# Shaping a minibinder for MoaC, swap by swap

The target was cyclic pyranopterin monophosphate synthase MoaC from an Elusimicrobiota bacterium: MIDISKKKITKRRAVAEGIIILTPQIINDIKNKKVPKGDVLSFAESAALLAVKNTPNVLPHCHPVKITKAKLNFEIKNDSIKVSCEVEGFDRTGFEMEALYGVAVSLLTIYDMCKVYKKEIKISQIYLKEKSK

The starting design was an 88-residue minibinder: GLSEEERRRRREKEEEMYRRLEEAERRHQQRLEFIFSKMEEVLQDMQRRGGHASDEDEEKLRGYLAADSKEDDEFEAEVIRIEQEAAQ

Here is the predicted structure of the unmutated complex.
């Protein structure tokens, strides 16, 4: 039994990262906005922001938390995209799961939008990069 | 050290700061809820139309993403101003 009632409300920050492996063709189409389903990175960012907000309704051991900022960054490489999700807020507990969930949903969105190419696509990593309070 | 009156005045300033921060956060959350609801509407409407985004759908999403970023910046600036005023 974890009791957080004794923890103080403080400013907290977490950053998670993840990597999806694609092909150079898919990467080129993402950059030039030629993917049939639409602008991949805009959709991935939107989906991730909504997921961060909805985390306590999906992950049963997460408490509702007061998040004040969520930010996504996408680093595009020749055959992969690295996503980072930074979450900040004021609460008695950290935002590690929100950051991880945001990354996960963004990668799934990229996967779903790119599967039309019928190429092997792999989510290779999802991990917590840093946390602070 | 500080007199009893000065200690009381500092406590009152700190309490006022926290009330202002709480109000600022509440308004911030309301604006975020609005932005996120609009993002959700775009995605749901697109799904009902078969899942292909129009140029209009994409422009709306980019607009709401920009609004989210701007709201975060404005909230951070408001927090800084409230904290600075309490330190005077």
């Amino acid at each position: 039994m974890i009791d957080i009632s004794k923890k103080k409300i403080t400013k907290r920050r977490a950053v998670a990262e993840g990597i999806i492996i694609l092909t150079p063709q898919i990467i080129n189409d993402i950059k030039n906005k030629k993917v049939p389903k639409g602008d991949v990175l805009s959709f991935a960012e939107s989906a991730a922001l909504l997921a961060v907000k909805n985390t306590p309704n999906v992950l049963p051991h997460c408490h509702p938390v007061k998040i004040t900022k969520a930010k996504l960054n996408f680093e595009i490489k020749n055959d992969s995209i690295k996503v980072s999700c930074e979450v900040e807020g004021f609460d008695r507990t950290g935002f590690e799961m929100e950051a991880l969930y945001g990354v996960a949903v963004s990668l799934l969105t990229i996967y779903d939008m790119c599967k039309v190419y019928k190429k092997e696509i792999k989510i290779s990593q999802i991990y917590l990069k840093e946390k602070s309070k | 050290g500080l007199s009893e009156e000065e200690r009381r005045r500092r406590r009152e300033k700190e309490e006022e700061m926290y009330r202002r921060l709480e109000e600022a956060e509440r308004r911030h959350q309301q604006r975020l809820e609005f932005i996120f609801s609009k993002m959700e509407e775009v995605l749901q409407d697109m799904q009902r139309r078969g899942g292909h985004a129009s140029d209009e759908d994409e422009e709306k999403l980019r607009g709401y993403l920009a609004a989210d970023s701007k709201e975060d910046d404005e909230f951070e600036a408001e927090v800084i101003r409230i904290e600075q005023e309490a330190a005077q």

The site spanned a target helix carrying Ser42, Phe43, Leu49, Leu50 and Lys53, the loop just before it, and a stretch from Lys66 to Ala70 that runs into a strand. The binder faced it with two helices joined by a loop.

Every structure and outcome here was predicted by a model, and none was measured. A script chose the swaps, building each variant on the current lead, which at first was the starting design.

## Variant 1

The binder with Glu25Gln, Leu32Ser, Met46Phe and Ala53Glu was predicted to be a far weaker hit than the starting design. It had no reliable pose. Binder Met46 and Ala53 had both rested on the target's Phe43, so extra bulk and charge may have crowded that ring.

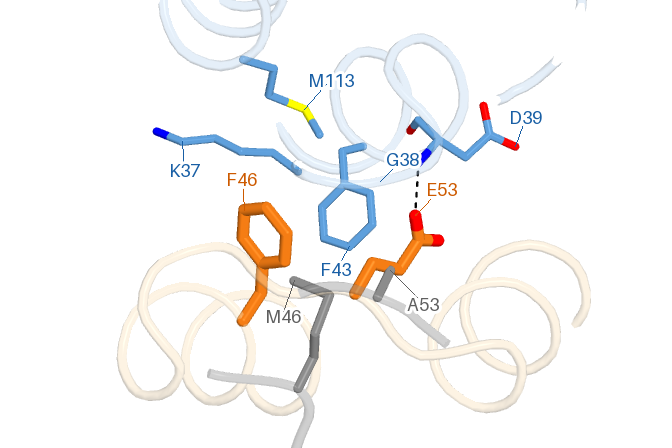
Ala53Glu and Met46Phe near target Lys37, Asp39 and Phe43, with old side chains in gray, new ones in orange and target residues in blue. The close-ups each come from a single predicted structure, whose polar contacts are dashed; the text goes by what most predictions agree on, which may be fewer bonds.

## Variant 2

In the variant with Gly1His, Glu33Gln, Met39Ile and Leu65Lys, the binder's modelled hold on the target was much weaker. No convincing complex emerged. Binder Leu65 had packed against the target's Ser42 and Glu45, and lysine may have been costly to bury there. Glutamine also could not keep binder Glu33's salt bridge to target Lys53.

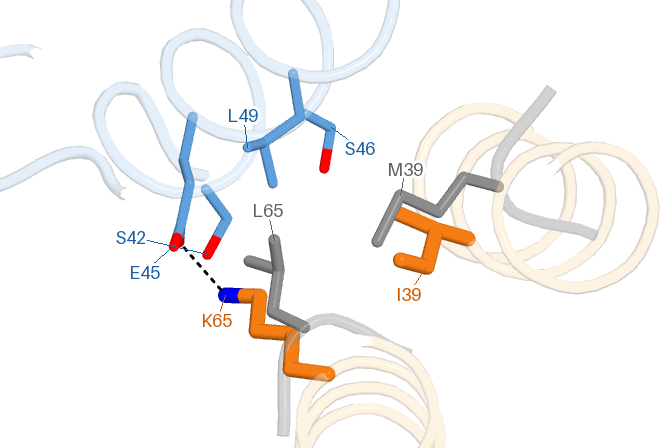
Leu65Lys and Met39Ile beside target Ser42, Glu45, Ser46 and Leu49.

## Variant 3

With Glu33Asp, Met39Ile, Arg62Asn and Asp72Ser included, the binder was expected to underperform the current lead. Binder Asp33 kept the salt bridge to target Lys53, and Ile39 gained packing on the target's Ser46 and Leu50. Position 62, however, traded a salt bridge with target Asp39 for a hydrogen bond to target Ser42, possibly a poor exchange.

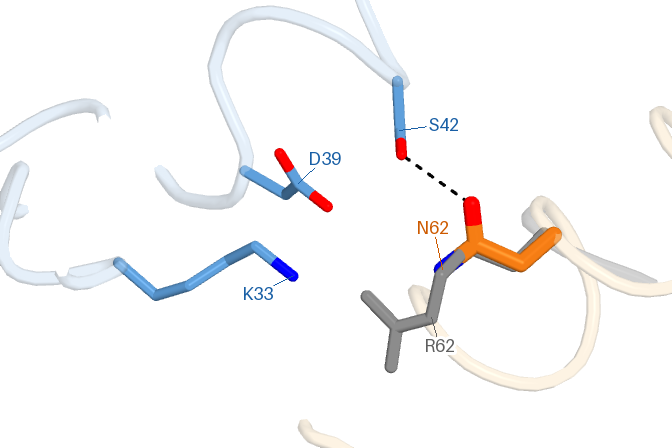
Arg62Asn among target Lys33, Asp39 and Ser42.

## Variant 4

This variant carried Glu22Asp, Arg26Gly and Leu43Phe; predicted affinity increased relative to the current lead. Binder Leu43 had reached only the target's Phe43, whereas the new ring also covered target Ser46, Ala47 and Leu50. Binder Met39 settled against target Ser46 as well.

Positions 22 and 26 made no steady contact before or after, so fuller coverage of this largely nonpolar patch was the likeliest explanation. All three swaps were carried forward.

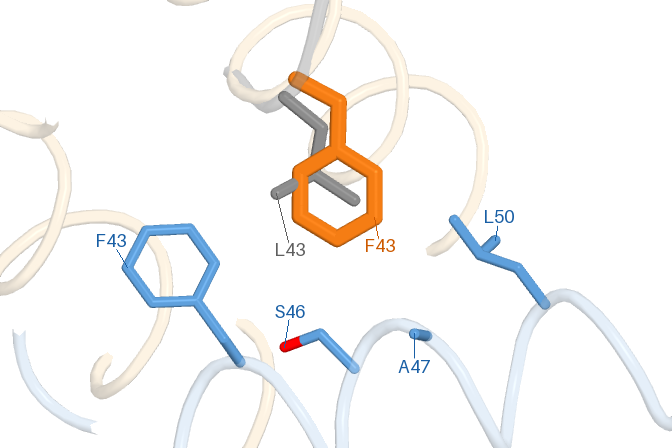
Leu43Phe against target Phe43, Ser46, Ala47 and Leu50.

## Variant 5

Introducing Glu14Asp, Met39Glu and Leu61Lys sharply lowered the binder's predicted affinity. The model could not place it with confidence. Binder Met39 had lain against the target's Ser46 and Leu50, and Leu61 against the target's Phe43. Charged groups give up favorable contacts with water when buried, and these greasy surfaces probably offered little in return.

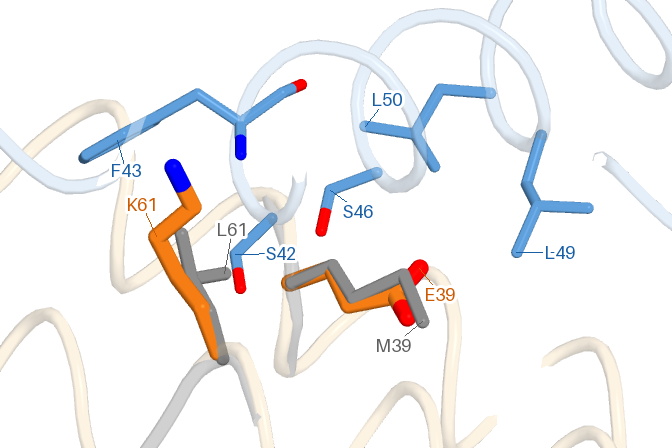
Leu61Lys and Met39Glu, laid onto the earlier design's pose, near target Phe43, Ser46 and Leu50.

## Variant 6

The binder with Glu15Asp, Leu61Phe, Arg62Asn and Leu65Lys was a far weaker predicted hit than the current lead. Its pose was uncertain. Three swaps fell where the second helix met the target's Asp39 and Ser42 to Ser46. Lysine at 65 had now accompanied a lost pose twice, though crowding by binder Phe61 or the missing salt bridge could also have contributed.

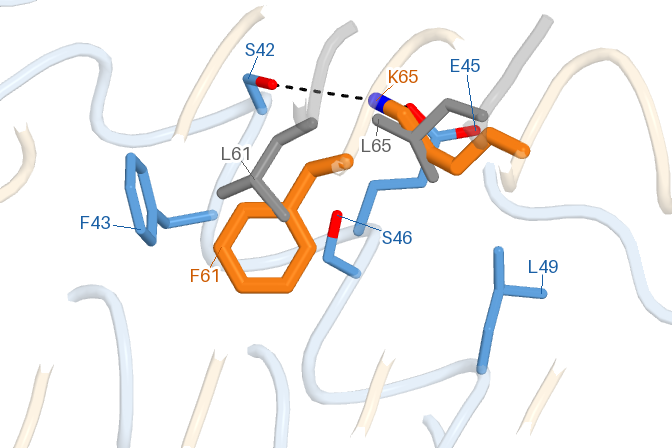
Leu65Lys and Leu61Phe facing target Ser42, Phe43, Glu45 and Ser46.

## Variant 7

With Glu14Asp, Asp72Glu, Phe75Leu and Glu76Gln, the binder's computed grip was much weaker. Binder Glu72 gained a hydrogen bond to the backbone of target Ala70, and Leu75 still touched target Thr68. But binder His28 and Gln29 lost their hydrogen bonds to the backbone of target Thr68 and Ile67. New packing on the target's Ile9 and Phe90 apparently did not compensate.

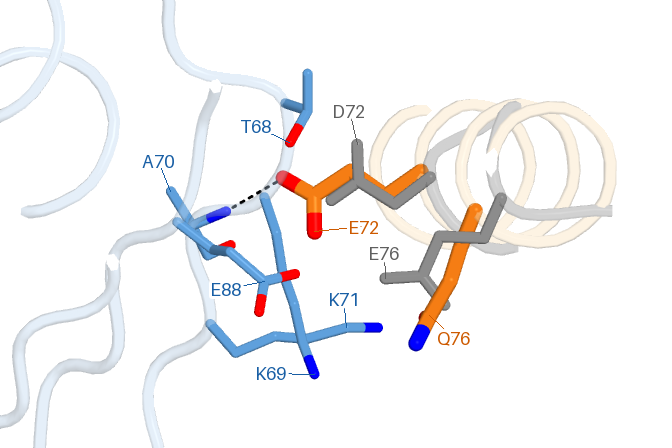
Asp72Glu and Glu76Gln near target Thr68, Lys69 and Ala70.

## Variant 8

Carrying Met46Ile, Arg62Gly, Asp68Gln and Phe75Met, the binder was predicted to fall far short of the current lead. Binder Gln68 packed on target Leu49 and hydrogen-bonded to the backbone of target Ala70, while positions 46 and 75 kept their partners. Glycine at 62 was a plausible liability: it removed the salt bridge to target Asp39, and it tends to destabilize helices.

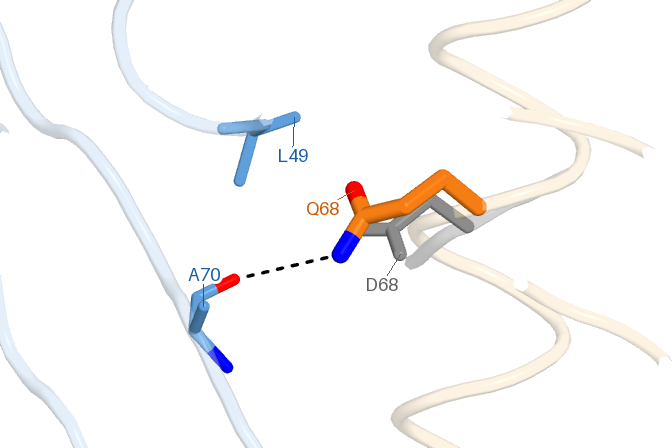
Asp68Gln beside target Leu49 and Ala70.

## Variant 9

Here the swaps were Phe36Val, Arg62Asn, Asp68Asn and Asp72Ser; modelled affinity decreased steeply. Binder Phe36 had spanned the target's Leu50 and Lys53, but the smaller valine reached only Leu50, which binder Met39 no longer touched. Thinner packing and another loss of the Arg62 salt bridge may have outweighed the new hydrogen bond from binder Asn68 to the backbone of target Ala70.

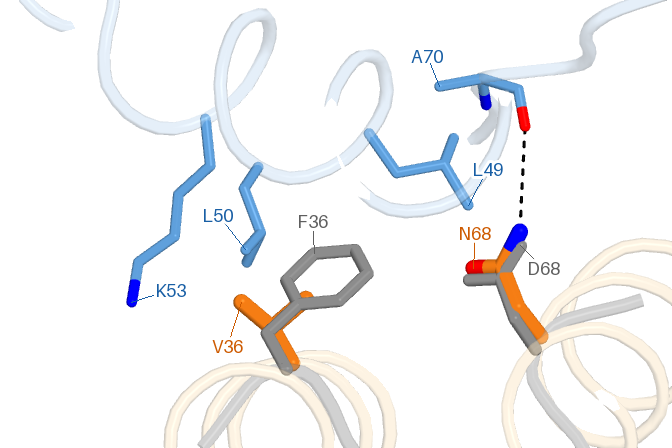
Phe36Val and Asp68Asn near target Leu49, Leu50, Lys53 and Ala70.

## Variant 10

Introducing Phe34Ala, Phe36Val, Phe43Leu and Asp55Pro greatly lowered predicted affinity. Back as leucine, binder position 43 lost the target's Ser46, Ala47 and Leu50, reversing the earlier gain in coverage. Binder Val36 kept both its partners this time, and positions 34 and 55 stayed clear of the target. The result supported a ring at 43 without isolating its effect.

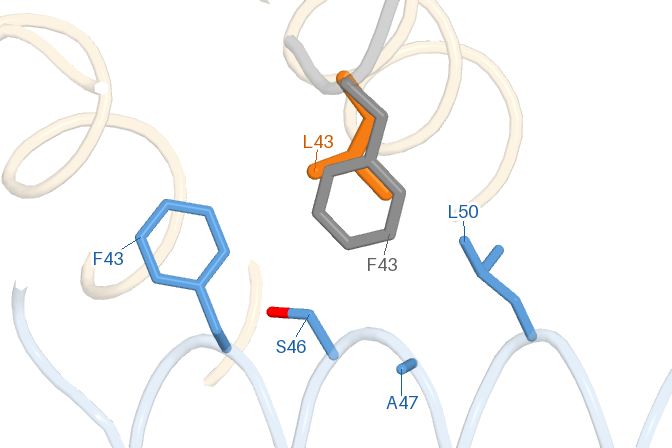
Phe43Leu against target Phe43, Ser46, Ala47 and Leu50.

## Variant 11

The binder with Glu33Ser, Met46Val, Asp68Tyr and Asp72Ser was predicted to be a stronger hit than the current lead. Binder Asp68 had only grazed the target, but tyrosine packed on target Leu49 and hydrogen-bonded to the backbone of target Ala70. Binder Val46 and Ser72 kept their positions' contacts, and Glu33 had already lost its salt bridge in the lead. Elsewhere, binder Phe36 reached target Leu49, and the backbones of binder Ala53 and target Lys37 formed a hydrogen bond.

Tyrosine suits a spot where a nonpolar side chain adjoins exposed backbone. Still, glutamine had made similar contacts in a losing variant, so no single swap could take the credit. All four were carried forward.

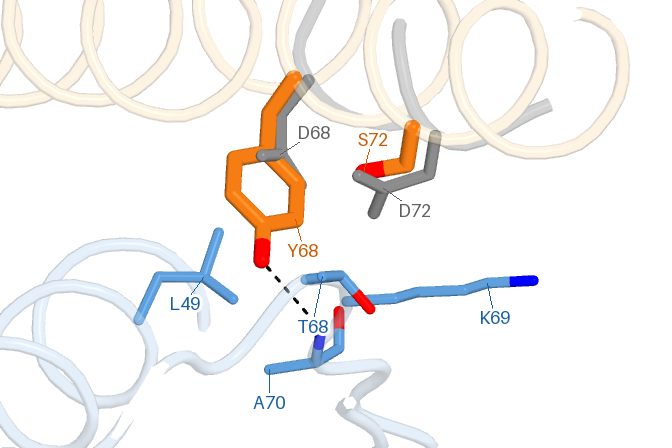
Asp68Tyr and Asp72Ser near target Leu49, Lys69 and Ala70.

## Variant 12

In the variant with His28Ser, Glu40Ser, Gly51Glu and His52Leu, the modelled hold was far weaker. Binder His28 and His52 had each packed against and hydrogen-bonded to a target residue, Thr68 and Pro36 respectively. Ser28 made no steady contact, and Leu52 merely leaned on target Lys37. Binder Ser40 also all but left target Leu50. Losing anchors at both ends of the site probably mattered most.

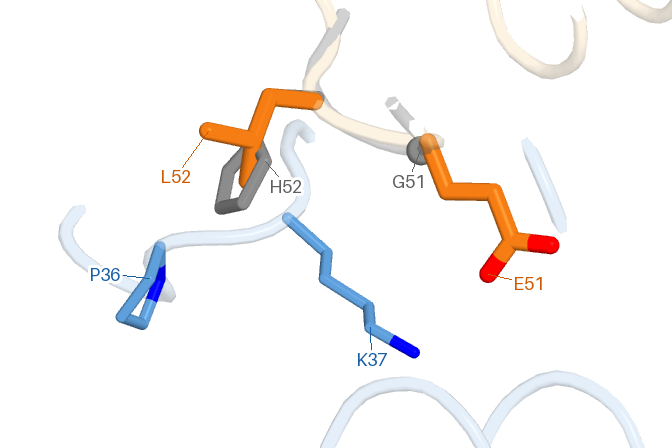
His52Leu and Gly51Glu beside target Pro36 and Lys37.

## Variant 13

With Glu25Ala, His28Thr and Gln29Asn included, the binder was expected to trail the current lead by a wide margin. Binder Thr28 still packed on target Thr68 but lacked the backbone hydrogen bond, while Asn29 kept its bond to target Ile67. New contacts formed with the target's Ile9, Lys66 and Phe90, so histidine's reach at 28 may have been worth more than these additions.

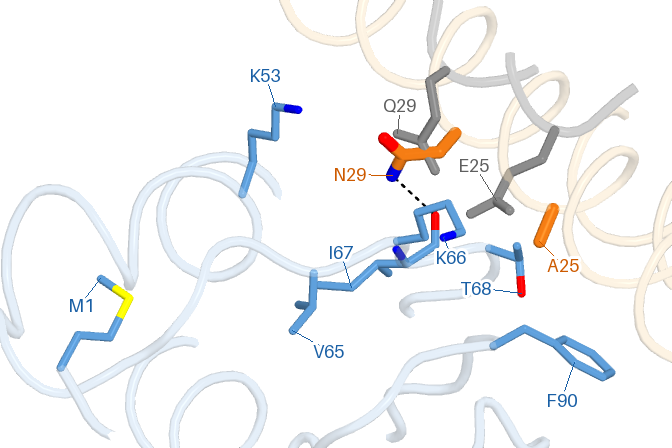
Gln29Asn and Glu25Ala near target Lys66, Ile67, Thr68 and Phe90.

## Variant 14

This variant combined Asp22Asn, Glu40Gln, Gly51Val and Arg62Leu; predicted affinity dropped far below the current lead's. No dependable pose was found. Leucine could not replace binder Arg62's salt bridge with target Asp39, and valine may have strained the binder's loop at 51, where glycine allows unusual backbone angles.

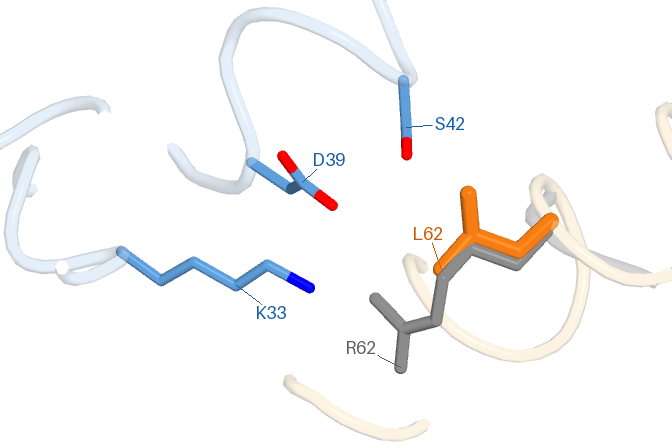
Arg62Leu, laid onto the earlier design's pose, near target Lys33, Asp39 and Ser42.

## Variant 15

Introducing His52Asn, Leu65Val, Tyr68His and Ile80Ala lowered the binder's computed affinity. Binder Asn52 let go of target Pro36. Val65 touched the target's Glu45 and Leu49 but left Ser42 and Ser46, and His68 kept its packing without the hydrogen bond to target Ala70. The shorter side chains seemed to reach less well.

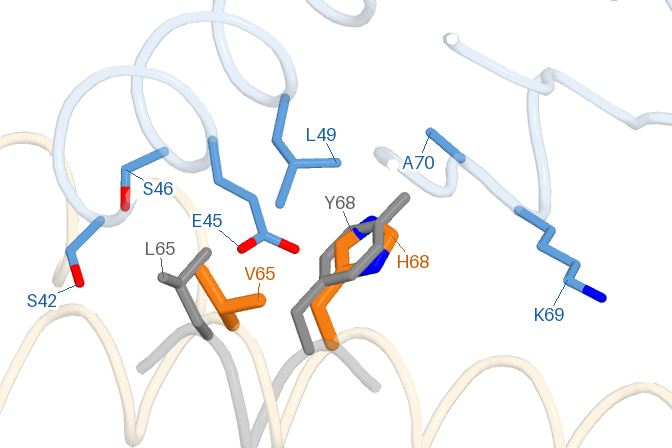
Leu65Val and Tyr68His along target Ser42, Glu45, Ser46, Leu49 and Ala70.

## Variant 16

The binder with Gln29Glu, Ala53Lys, Glu58Arg and Leu65Phe was predicted to be a much weaker hit. The model settled on no trustworthy pose. Binder Ala53 and Glu58 had fitted against the target's Lys37 to Asp39 loop, hydrogen-bonding to its backbone. Long, positive replacements may have been too bulky there, or been repelled by target Lys37.

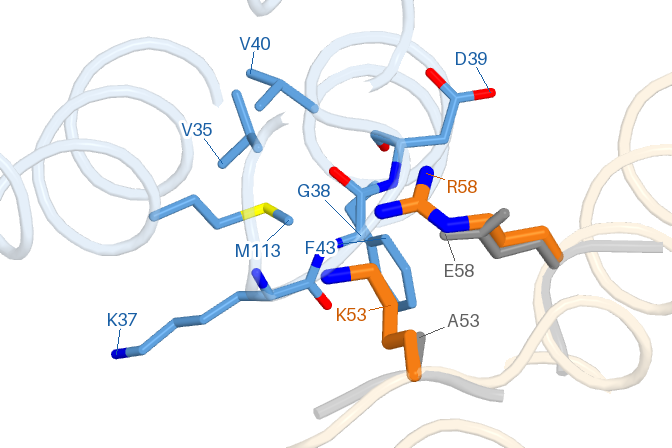
Ala53Lys and Glu58Arg, laid onto the earlier design's pose, near target Lys37, Gly38, Asp39 and Phe43.

## Variant 17

In the variant with Arg19Trp, His28Ala, Ala53Ser and Arg62Asn, the predicted hold was far weaker. The binder adopted a different pose, with Ser53 on target Ile126 and Asn62 on target Lys122 and Ile123. Removing the binder's His28 and Arg62, which had gripped opposite ends of the site, may have let it wander.

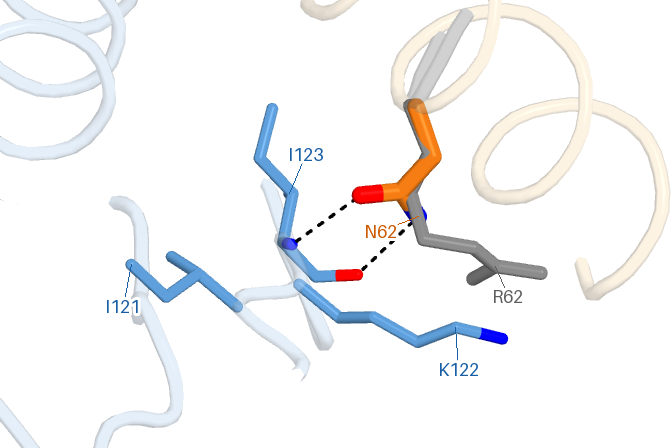
Arg62Asn, with the old binder laid onto the new pose, near target Ile121, Lys122 and Ile123.

## Variant 18

With Glu25Ala, Gln29Asn and Arg62Lys included, the binder was expected to underperform the current lead. Binder Ala25 left target Lys66, and Asn29 only brushed target Ile67. Lys62 kept the positive charge but made no steady contact, suggesting that pairing with target Asp39 depended on arginine's longer, forked side chain.

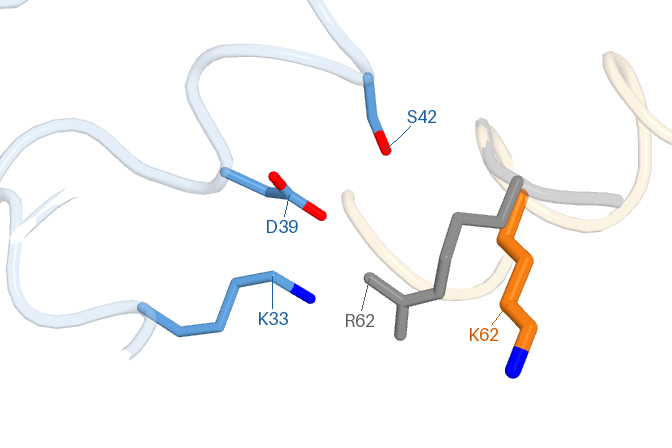
Arg62Lys among target Lys33, Asp39 and Ser42.

## What this target wants from a binder

The best design was variant 11, which carried Glu22Asp, Arg26Gly, Glu33Ser, Leu43Phe, Met46Val, Asp68Tyr and Asp72Ser. It had a confidently modelled interface and was predicted to bind far better than the start.

Its sequence was: GLSEEERRRRREKEEEMYRRLDEAEGRHQQRLSFIFSKMEEVFQDVQRRGGHASDEDEEKLRGYLAAYSKESDEFEAEVIRIEQEAAQ

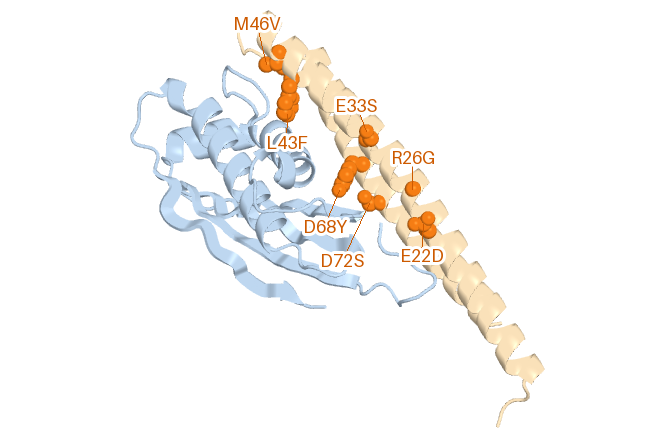
The final complex, with the target in pale blue, the binder in pale orange and side chains that differ from the start as orange spheres.

The predictions favored a nonpolar core over the target's helix. Binder Phe43 and Phe36 spread their rings from target Phe43 to Lys53, supported by Met39, Val46, Leu61 and Leu65, with a small Ala53 in the loop. Binder Tyr68 joined packing on target Leu49 to a hydrogen bond with the backbone of target Ala70.

Around that core, they favored polar side chains that reached the target's backbone: His28 to target Thr68, Gln29 to target Ile67, His52 to target Pro36 and Glu58 to target Asp39. Binder Arg62 added a salt bridge to that same aspartate, and every variant that replaced it fared worse, despite its closeness to the target's positive Lys33.

Swaps always came in groups, so these preferences remain inferences. The predictions argued against charges at binder positions 39, 53, 61 and 65, smaller side chains at 36 and 43, and giving up the polar anchors for extra contacts around target Phe90.